Weighing substitutions in a minibinder for a WGR domain-containing protein

The target is a WGR domain-containing protein from Pseudomonadaceae, and the sequence used here may cover just one of its domains. Its binding site is a largely nonpolar surface of strands, bordered by loops and a helix.

Target sequence: MSQTLCLNRQCLGLVTRIECIIRPLSGGNGLWTLLCAAGIDAGQPTAIKAQGPFHGPREAESVLKAIAENLYGQGYAVSESPSIWQLHMLAELRKVNANQSRYLSGWGVKS

Starting minibinder, 92 residues: MNKFEKMGKLAANDESLARRALRAYRGESHSDAIKFLRALLKFVEEENPAAIDMLLELLKELAKDEPLMTSKEKRELAQVFSEAAMFAYFQN

Here is the predicted structure of the unmutated complex.
Amino acid sequence: MSQTLCLNRQCLGLVTRIECIIRPLSGGNGLWTLLCAAGIDAGQPTAIKAQGPFHGPREAESVLKAIAENLYGQGYAVSESPSIWQLHMLAELRKVNANQSRYLSGWGVKS
Amino acid sequence: MNKFEKMGKLAANDESLARRALRAYRGESHSDAIKFLRALLKFVEEENPAAIDMLLELLKELAKDEPLMTSKEKRELAQVFSEAAMFAYFQN
């Protein structure tokens, strides 16, 4: 898997889109995050969420697979068009990295 | 908080209230119903993630009125729908 997922669904005469990427957190701590963006295709995302932490890319990939299976059940299908929101999700990642202790605490990290 | 946020907060923890509120707002205007569902999503995410399936059902119910909606209303409802769909996994 390319660690990127792009999905589309017809909704109310519009195309809705969800994109996800898996990225490491900064700081060399072995932690990873899954970022997802939702919105109307050809527009800007209206929500971006980060989930984690994951203790490696394989754990994040397992979660991404579960998300994809749930979204397939909701009528989403893999988009053949490339990511249109990668830069938006990378901007969210910079925010997560700048506030990493806050995000890890909010995710309920247990050391 | 505005009136939709006050109702959304209460309804996030009370399914019977959520269903009655949607019915009432749907009778007033689709814009009001959508504002309520957006507020409901916020408080489901923050306070009662287990209610996400109820929210998805309410979104499906309102979507049945699609032929009566303006283009703006359809876009706004589709946005709430996609955001709720994305969140549905996070509660698990």

The binder meets this site mainly through its fifth helix. The early turns lie against target residues C11, L12 and L14, the middle crosses the strands carrying T16, C36 and T46, and the far end reaches Q51 and the target helix around I67.

None of these binders has been made or tested, so all structures and effects on binding are predictions. Each candidate is built from the best design so far, called the reference, and compared with it. Substitutions always refer to the binder.

Candidate 1 combines E45R, K74L and Y89D, and predicted affinity falls sharply. Binder E45, in the third helix, forms a salt bridge with target K49 that the positively charged arginine cannot keep. Binder Y89 rests against target A66 and I67, whereas aspartate finds no lasting partner. Leucine at 74 still touches target L12. The lost charge pair and nonpolar contacts are both plausible causes, but their effects cannot be separated.

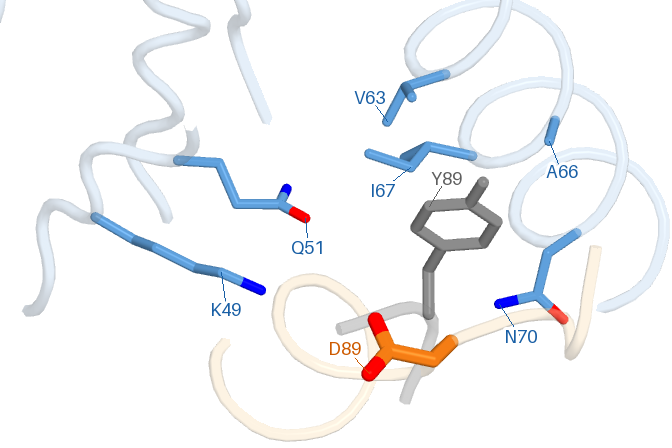
Y89D near target A66, I67 and N70, with the old side chain in gray, the new one in orange and target residues in blue. The close-ups each come from a single predicted structure, whose polar contacts are dashed; a bond that most other predictions lack is treated as absent in the text.

Candidate 2, with Q79K and E83R, is predicted to weaken binding. Lysine at 79 keeps the glutamine's contacts with target I40 and T46. Binder E83 hydrogen-bonds to target T46 and lies against T46 and A47, while arginine only grazes A47. Losing that hydrogen bond may contribute, as may the disappearance of the salt bridge to target K49.

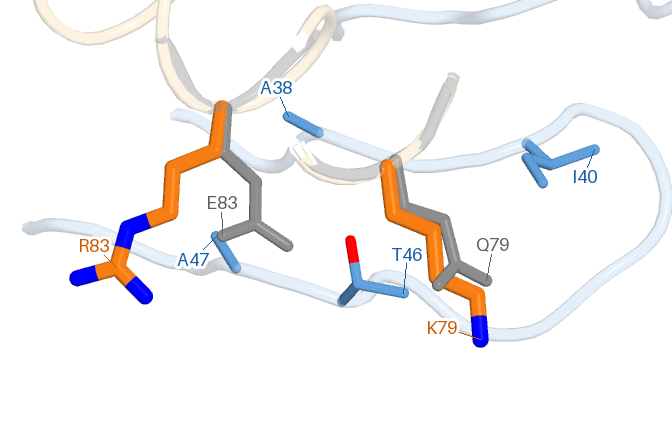
Q79K and E83R beside target A38, I40, T46 and A47.

Candidate 3 carries K74F alone and gives a large predicted loss. In the reference, binder K74 leans on L12 in a target loop. With phenylalanine, the binder cannot be placed reliably, so there are no new contacts to interpret. A nonpolar neighbor on the target is evidently no guarantee that an aromatic ring will suit a position.

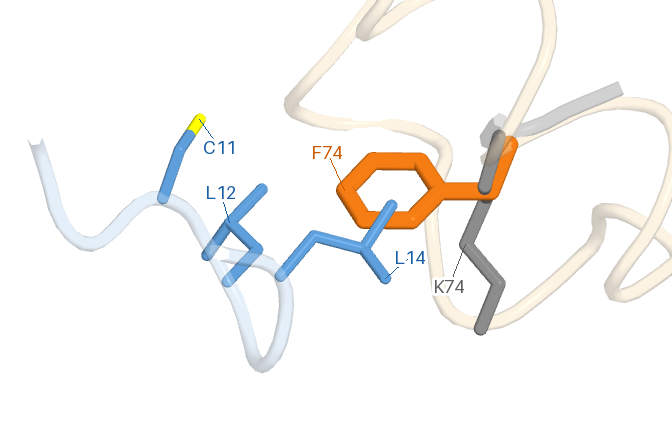
K74F shown with target C11, L12 and L14.

With Q79M, candidate 4, the modelled interaction gets weaker. Methionine touches target I40 and T46 just as glutamine does, so the contacts do not explain the result. One possibility is that a polar amide suits these surroundings better than a nonpolar chain of similar length.

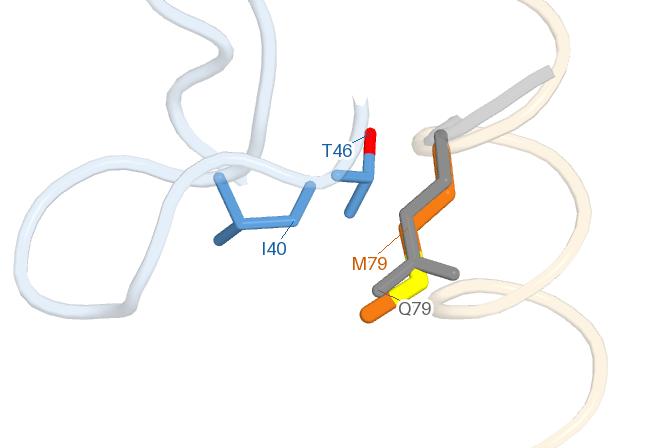
Q79M next to target I40 and T46.

Candidate 5 makes the substitution Y89L, which is expected to hurt. Tyrosine lies on target A66 and I67, while leucine meets I67, N70 and L71 on the same helix. Elsewhere, the salt bridge between binder E45 and target K49 disappears. Since leucine finds reasonable partners, the cost may come from a shift in how the binder sits.

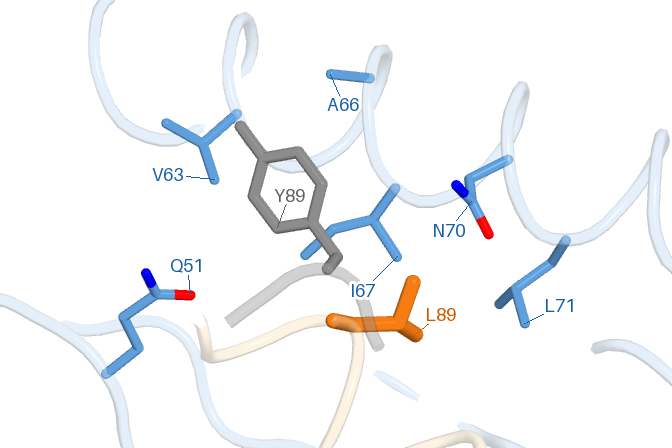
Y89L against target A66, I67, N70 and L71.

Candidate 6 brings together A78M, E83N and A88L, and the predicted loss is large. In the reference, binder A78 sits against target C11, E83 hydrogen-bonds to target T46, and A88 skims target N70 and Q74. The candidate has no dependable bound arrangement. Enlarging two alanines could crowd the interface, although no single substitution can be blamed.

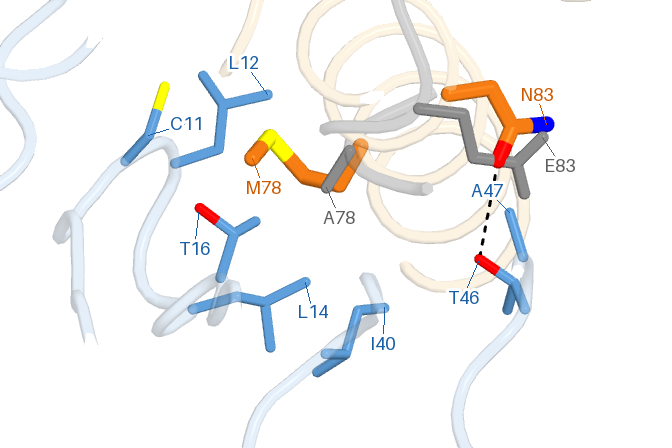
A78M and E83N with target C11, L14, T16, I40, T46 and A47.

For candidate 7, carrying E66Q, M86Q and A88S, predicted affinity falls steeply. Binder M86 spreads across target C36, A37, A38, A47 and K49 at the center of the site. Glutamine keeps most of these neighbors and adds a hydrogen bond to the backbone of C36, but loses A37. Binder position 66 still touches target L12, and 88 stays peripheral. Burying an amide means stripping away its water, and the new bond may not repay that cost, though M86Q is not examined alone.

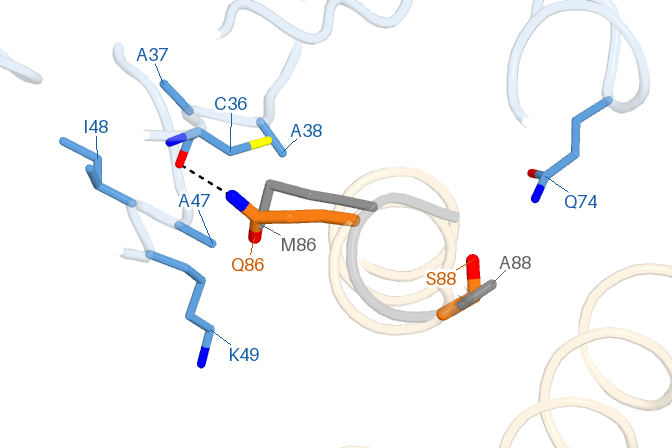
M86Q and A88S with target C36, A37, A38, A47, K49 and Q74.

Candidate 8 contains K74V, E83N and Y89M, which together are predicted to weaken binding. Valine stays on target L12, and asparagine preserves the hydrogen bond to target T46. Methionine at 89 keeps target I67 and exchanges A66 for C36 and L71, while binder A78 loses its contact with target C11. With contacts both gained and lost, no clear cause emerges.

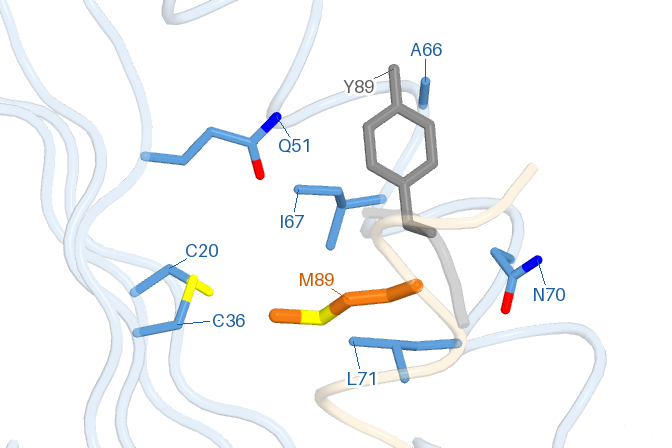
Y89M among target C36, A66, I67 and L71.

Candidate 9 pairs S82A with F90M, and predicted affinity rises. Alanine at 82 keeps the serine's contact with target T16, while shedding a hydroxyl and offering a stronger preference for helix. Methionine at 90 retains the phenylalanine's contacts with target K49 and Q51 and also reaches C36, perhaps because a flexible chain follows the strand surface more easily than a ring. Either substitution or both could be responsible. Both are carried forward in the new reference.

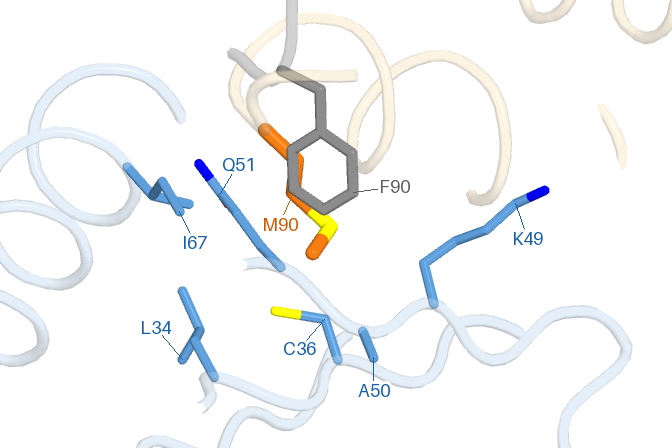
F90M beside target C36, K49 and Q51.

Candidate 10 adds F81I, and the modelled interaction gets stronger. Both side chains rest on target C11, so the gain is not explained by a new partner. The more compact isoleucine may simply fit this edge of the strands better. Because it is the only change, F81I earns the credit, and it joins S82A and F90M in the reference.

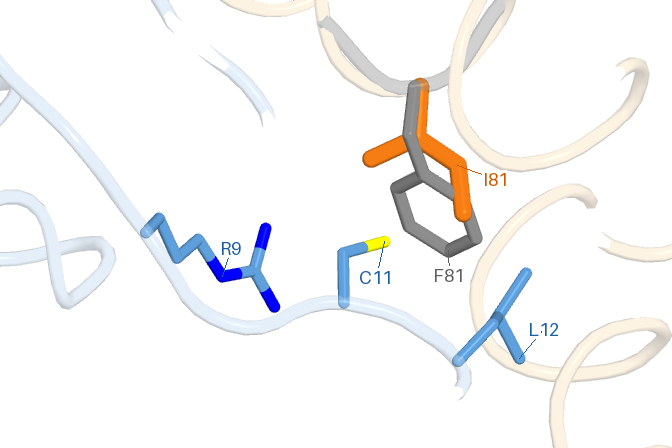
F81I near target R9, C11 and L12.

In candidate 11, E83N, M86Y and Y89P produce a large predicted loss. In the current reference, binder Y89 touches target I67, N70, L71 and Q74 and hydrogen-bonds to Q74. Proline holds none of these contacts, and its lack of a backbone amide hydrogen may disturb the binder helix. Tyrosine at 86 reaches target I18 but gives up A37 and A47, while asparagine at 83 keeps the bond to target T46. The proline and the bulky ring are both reasonable suspects.

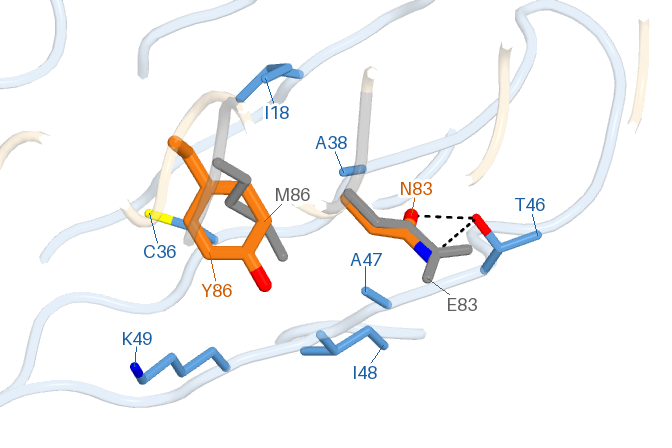
M86Y and E83N with target I18, C36, A38, T46, A47 and K49.

Candidate 12 introduces A78I and Q91H and is expected to hurt considerably. Where alanine at 78 touches only target C11, isoleucine also meets L12, L14, T16 and I40, and binder K74 comes away from target L12. Histidine at 91 loses just a faint contact with target K110. The likelier reading is that isoleucine overfills a tight space. Touching more residues need not mean fitting better.

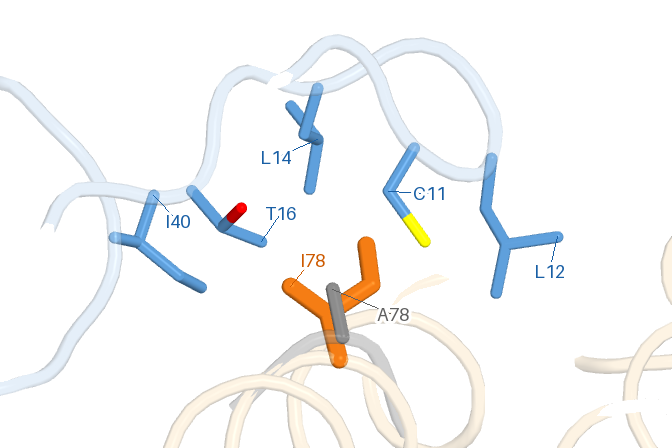
A78I among target C11, L12, L14, T16 and I40.

Candidate 13, R75Y, leaves predicted affinity about the same. Arginine lies along target L14, and tyrosine keeps that contact while extending to I40. The position appears to accept either side chain, with no evident benefit from the added contact, so the reference keeps arginine.

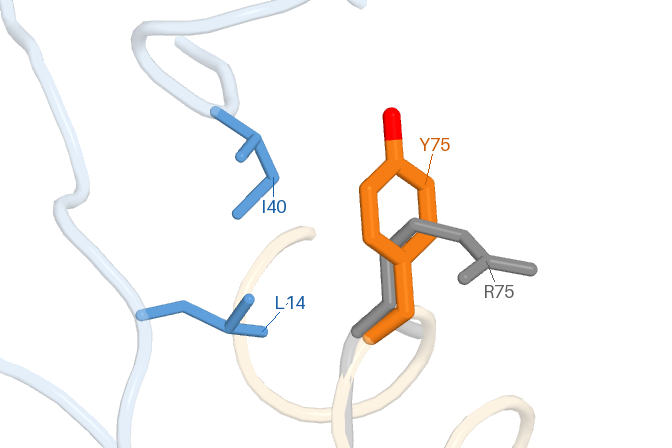
R75Y alongside target L14 and I40.

Predicted affinity falls with candidate 14, M90W. Binder M90 touches target C36 and K49 and is linked to Q51 by a backbone hydrogen bond. Tryptophan contacts all of these and target L34 too, but the hydrogen bond is gone. Its rigid rings may prevent the end of the helix from settling, which would also fit the predicted gain when methionine replaces phenylalanine in candidate 9.

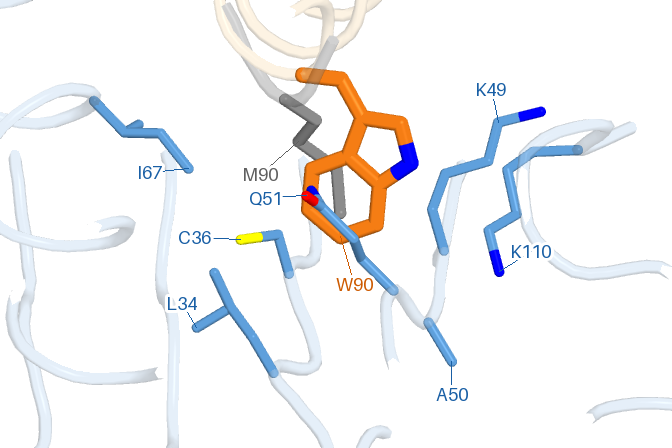
M90W against target L34, C36, K49 and Q51.

Candidate 15 carries T70S, and the modelled interaction is essentially unchanged. This position lies in a binder loop, where neither threonine nor serine makes lasting contact with the target. A conservative change away from the interface plausibly has little to act on, and it is not kept.

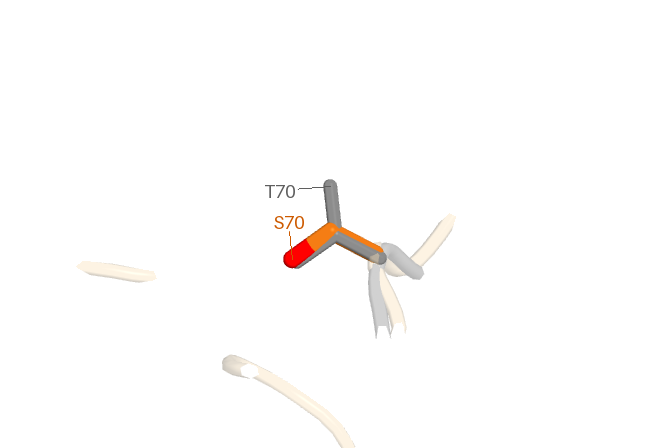
T70S in the binder, with no target residue near enough to be drawn.

Candidate 16 combines F87A, A88K and Y89A and is predicted to strengthen binding. Position 87 has no stable target contact before or after, and lysine at 88 only brushes target N70 and Q74. Alanine at 89 gives up the tyrosine's contact and hydrogen bond with target Q74 but stays against I67, N70 and L71. Meanwhile, binder A85 gains a backbone hydrogen bond to target Q74 and a contact with Y76. The small side chain at 89 may let the helices settle together in a way that leucine does not, though the gain belongs to the three substitutions as a group. All three are kept.

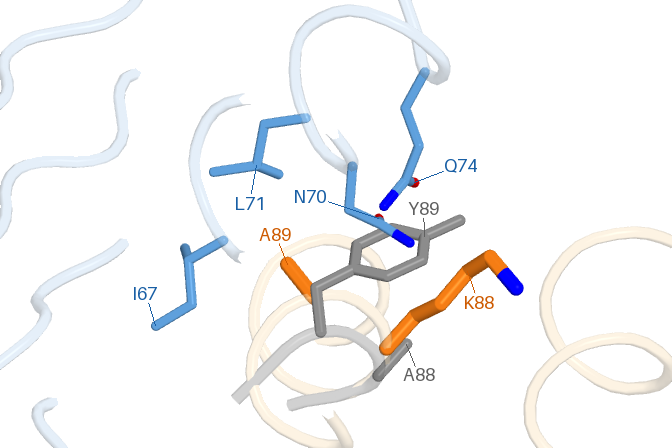
Y89A and A88K facing target I67, N70, L71 and Q74.

Candidate 16 is the best design overall. It carries F81I, S82A, F87A, A88K, Y89A and F90M, and its predicted affinity is far above that of the starting binder, with a confidently modelled interface.

Final sequence: MNKFEKMGKLAANDESLARRALRAYRGESHSDAIKFLRALLKFVEEENPAAIDMLLELLKELAKDEPLMTSKEKRELAQVIAEAAMAKAMQN

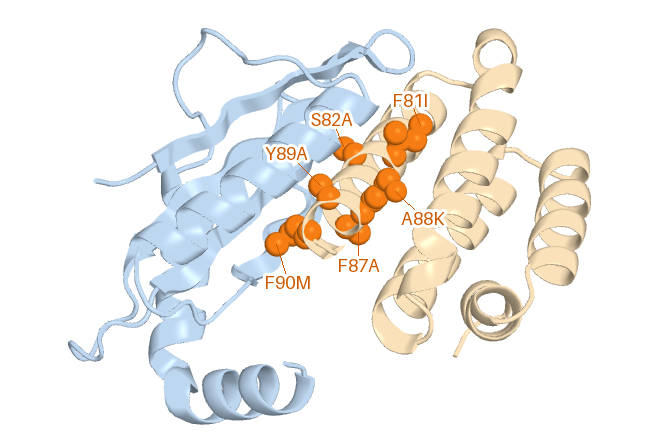
The whole final complex, with the target in pale blue, the binder in pale orange and side chains that differ from the start as orange spheres.

For this target, the predictions favor a helix that presents small or medium nonpolar side chains to the site. Alanines at binder positions 78, 82, 85 and 89 face target C11, T16, Y76 and the helix around I67, respectively. Isoleucine is preferred to phenylalanine at 81, beside target C11. Methionines at 86 and 90 cover the strand surface around target C36 and K49. Polar residues complete the interface: binder Q79 lies on target I40 and T46, binder E83 hydrogen-bonds to target T46, and binder E45 pairs with target K49. Binder E66 and L77 rest against target L12, while positions 70 and 75 tolerate the alternatives examined.

The clearest things to avoid, each examined alone, are phenylalanine at 74, methionine at 79, leucine at 89 and tryptophan at 90. With less certainty, the combined substitutions argue against charge reversal at 45 or 83, extra bulk at 78, a polar or aromatic replacement at 86, and aspartate or proline at 89. Across the site, predicted affinity appears to depend more on side chains that fit the available space than on how many target residues they can reach.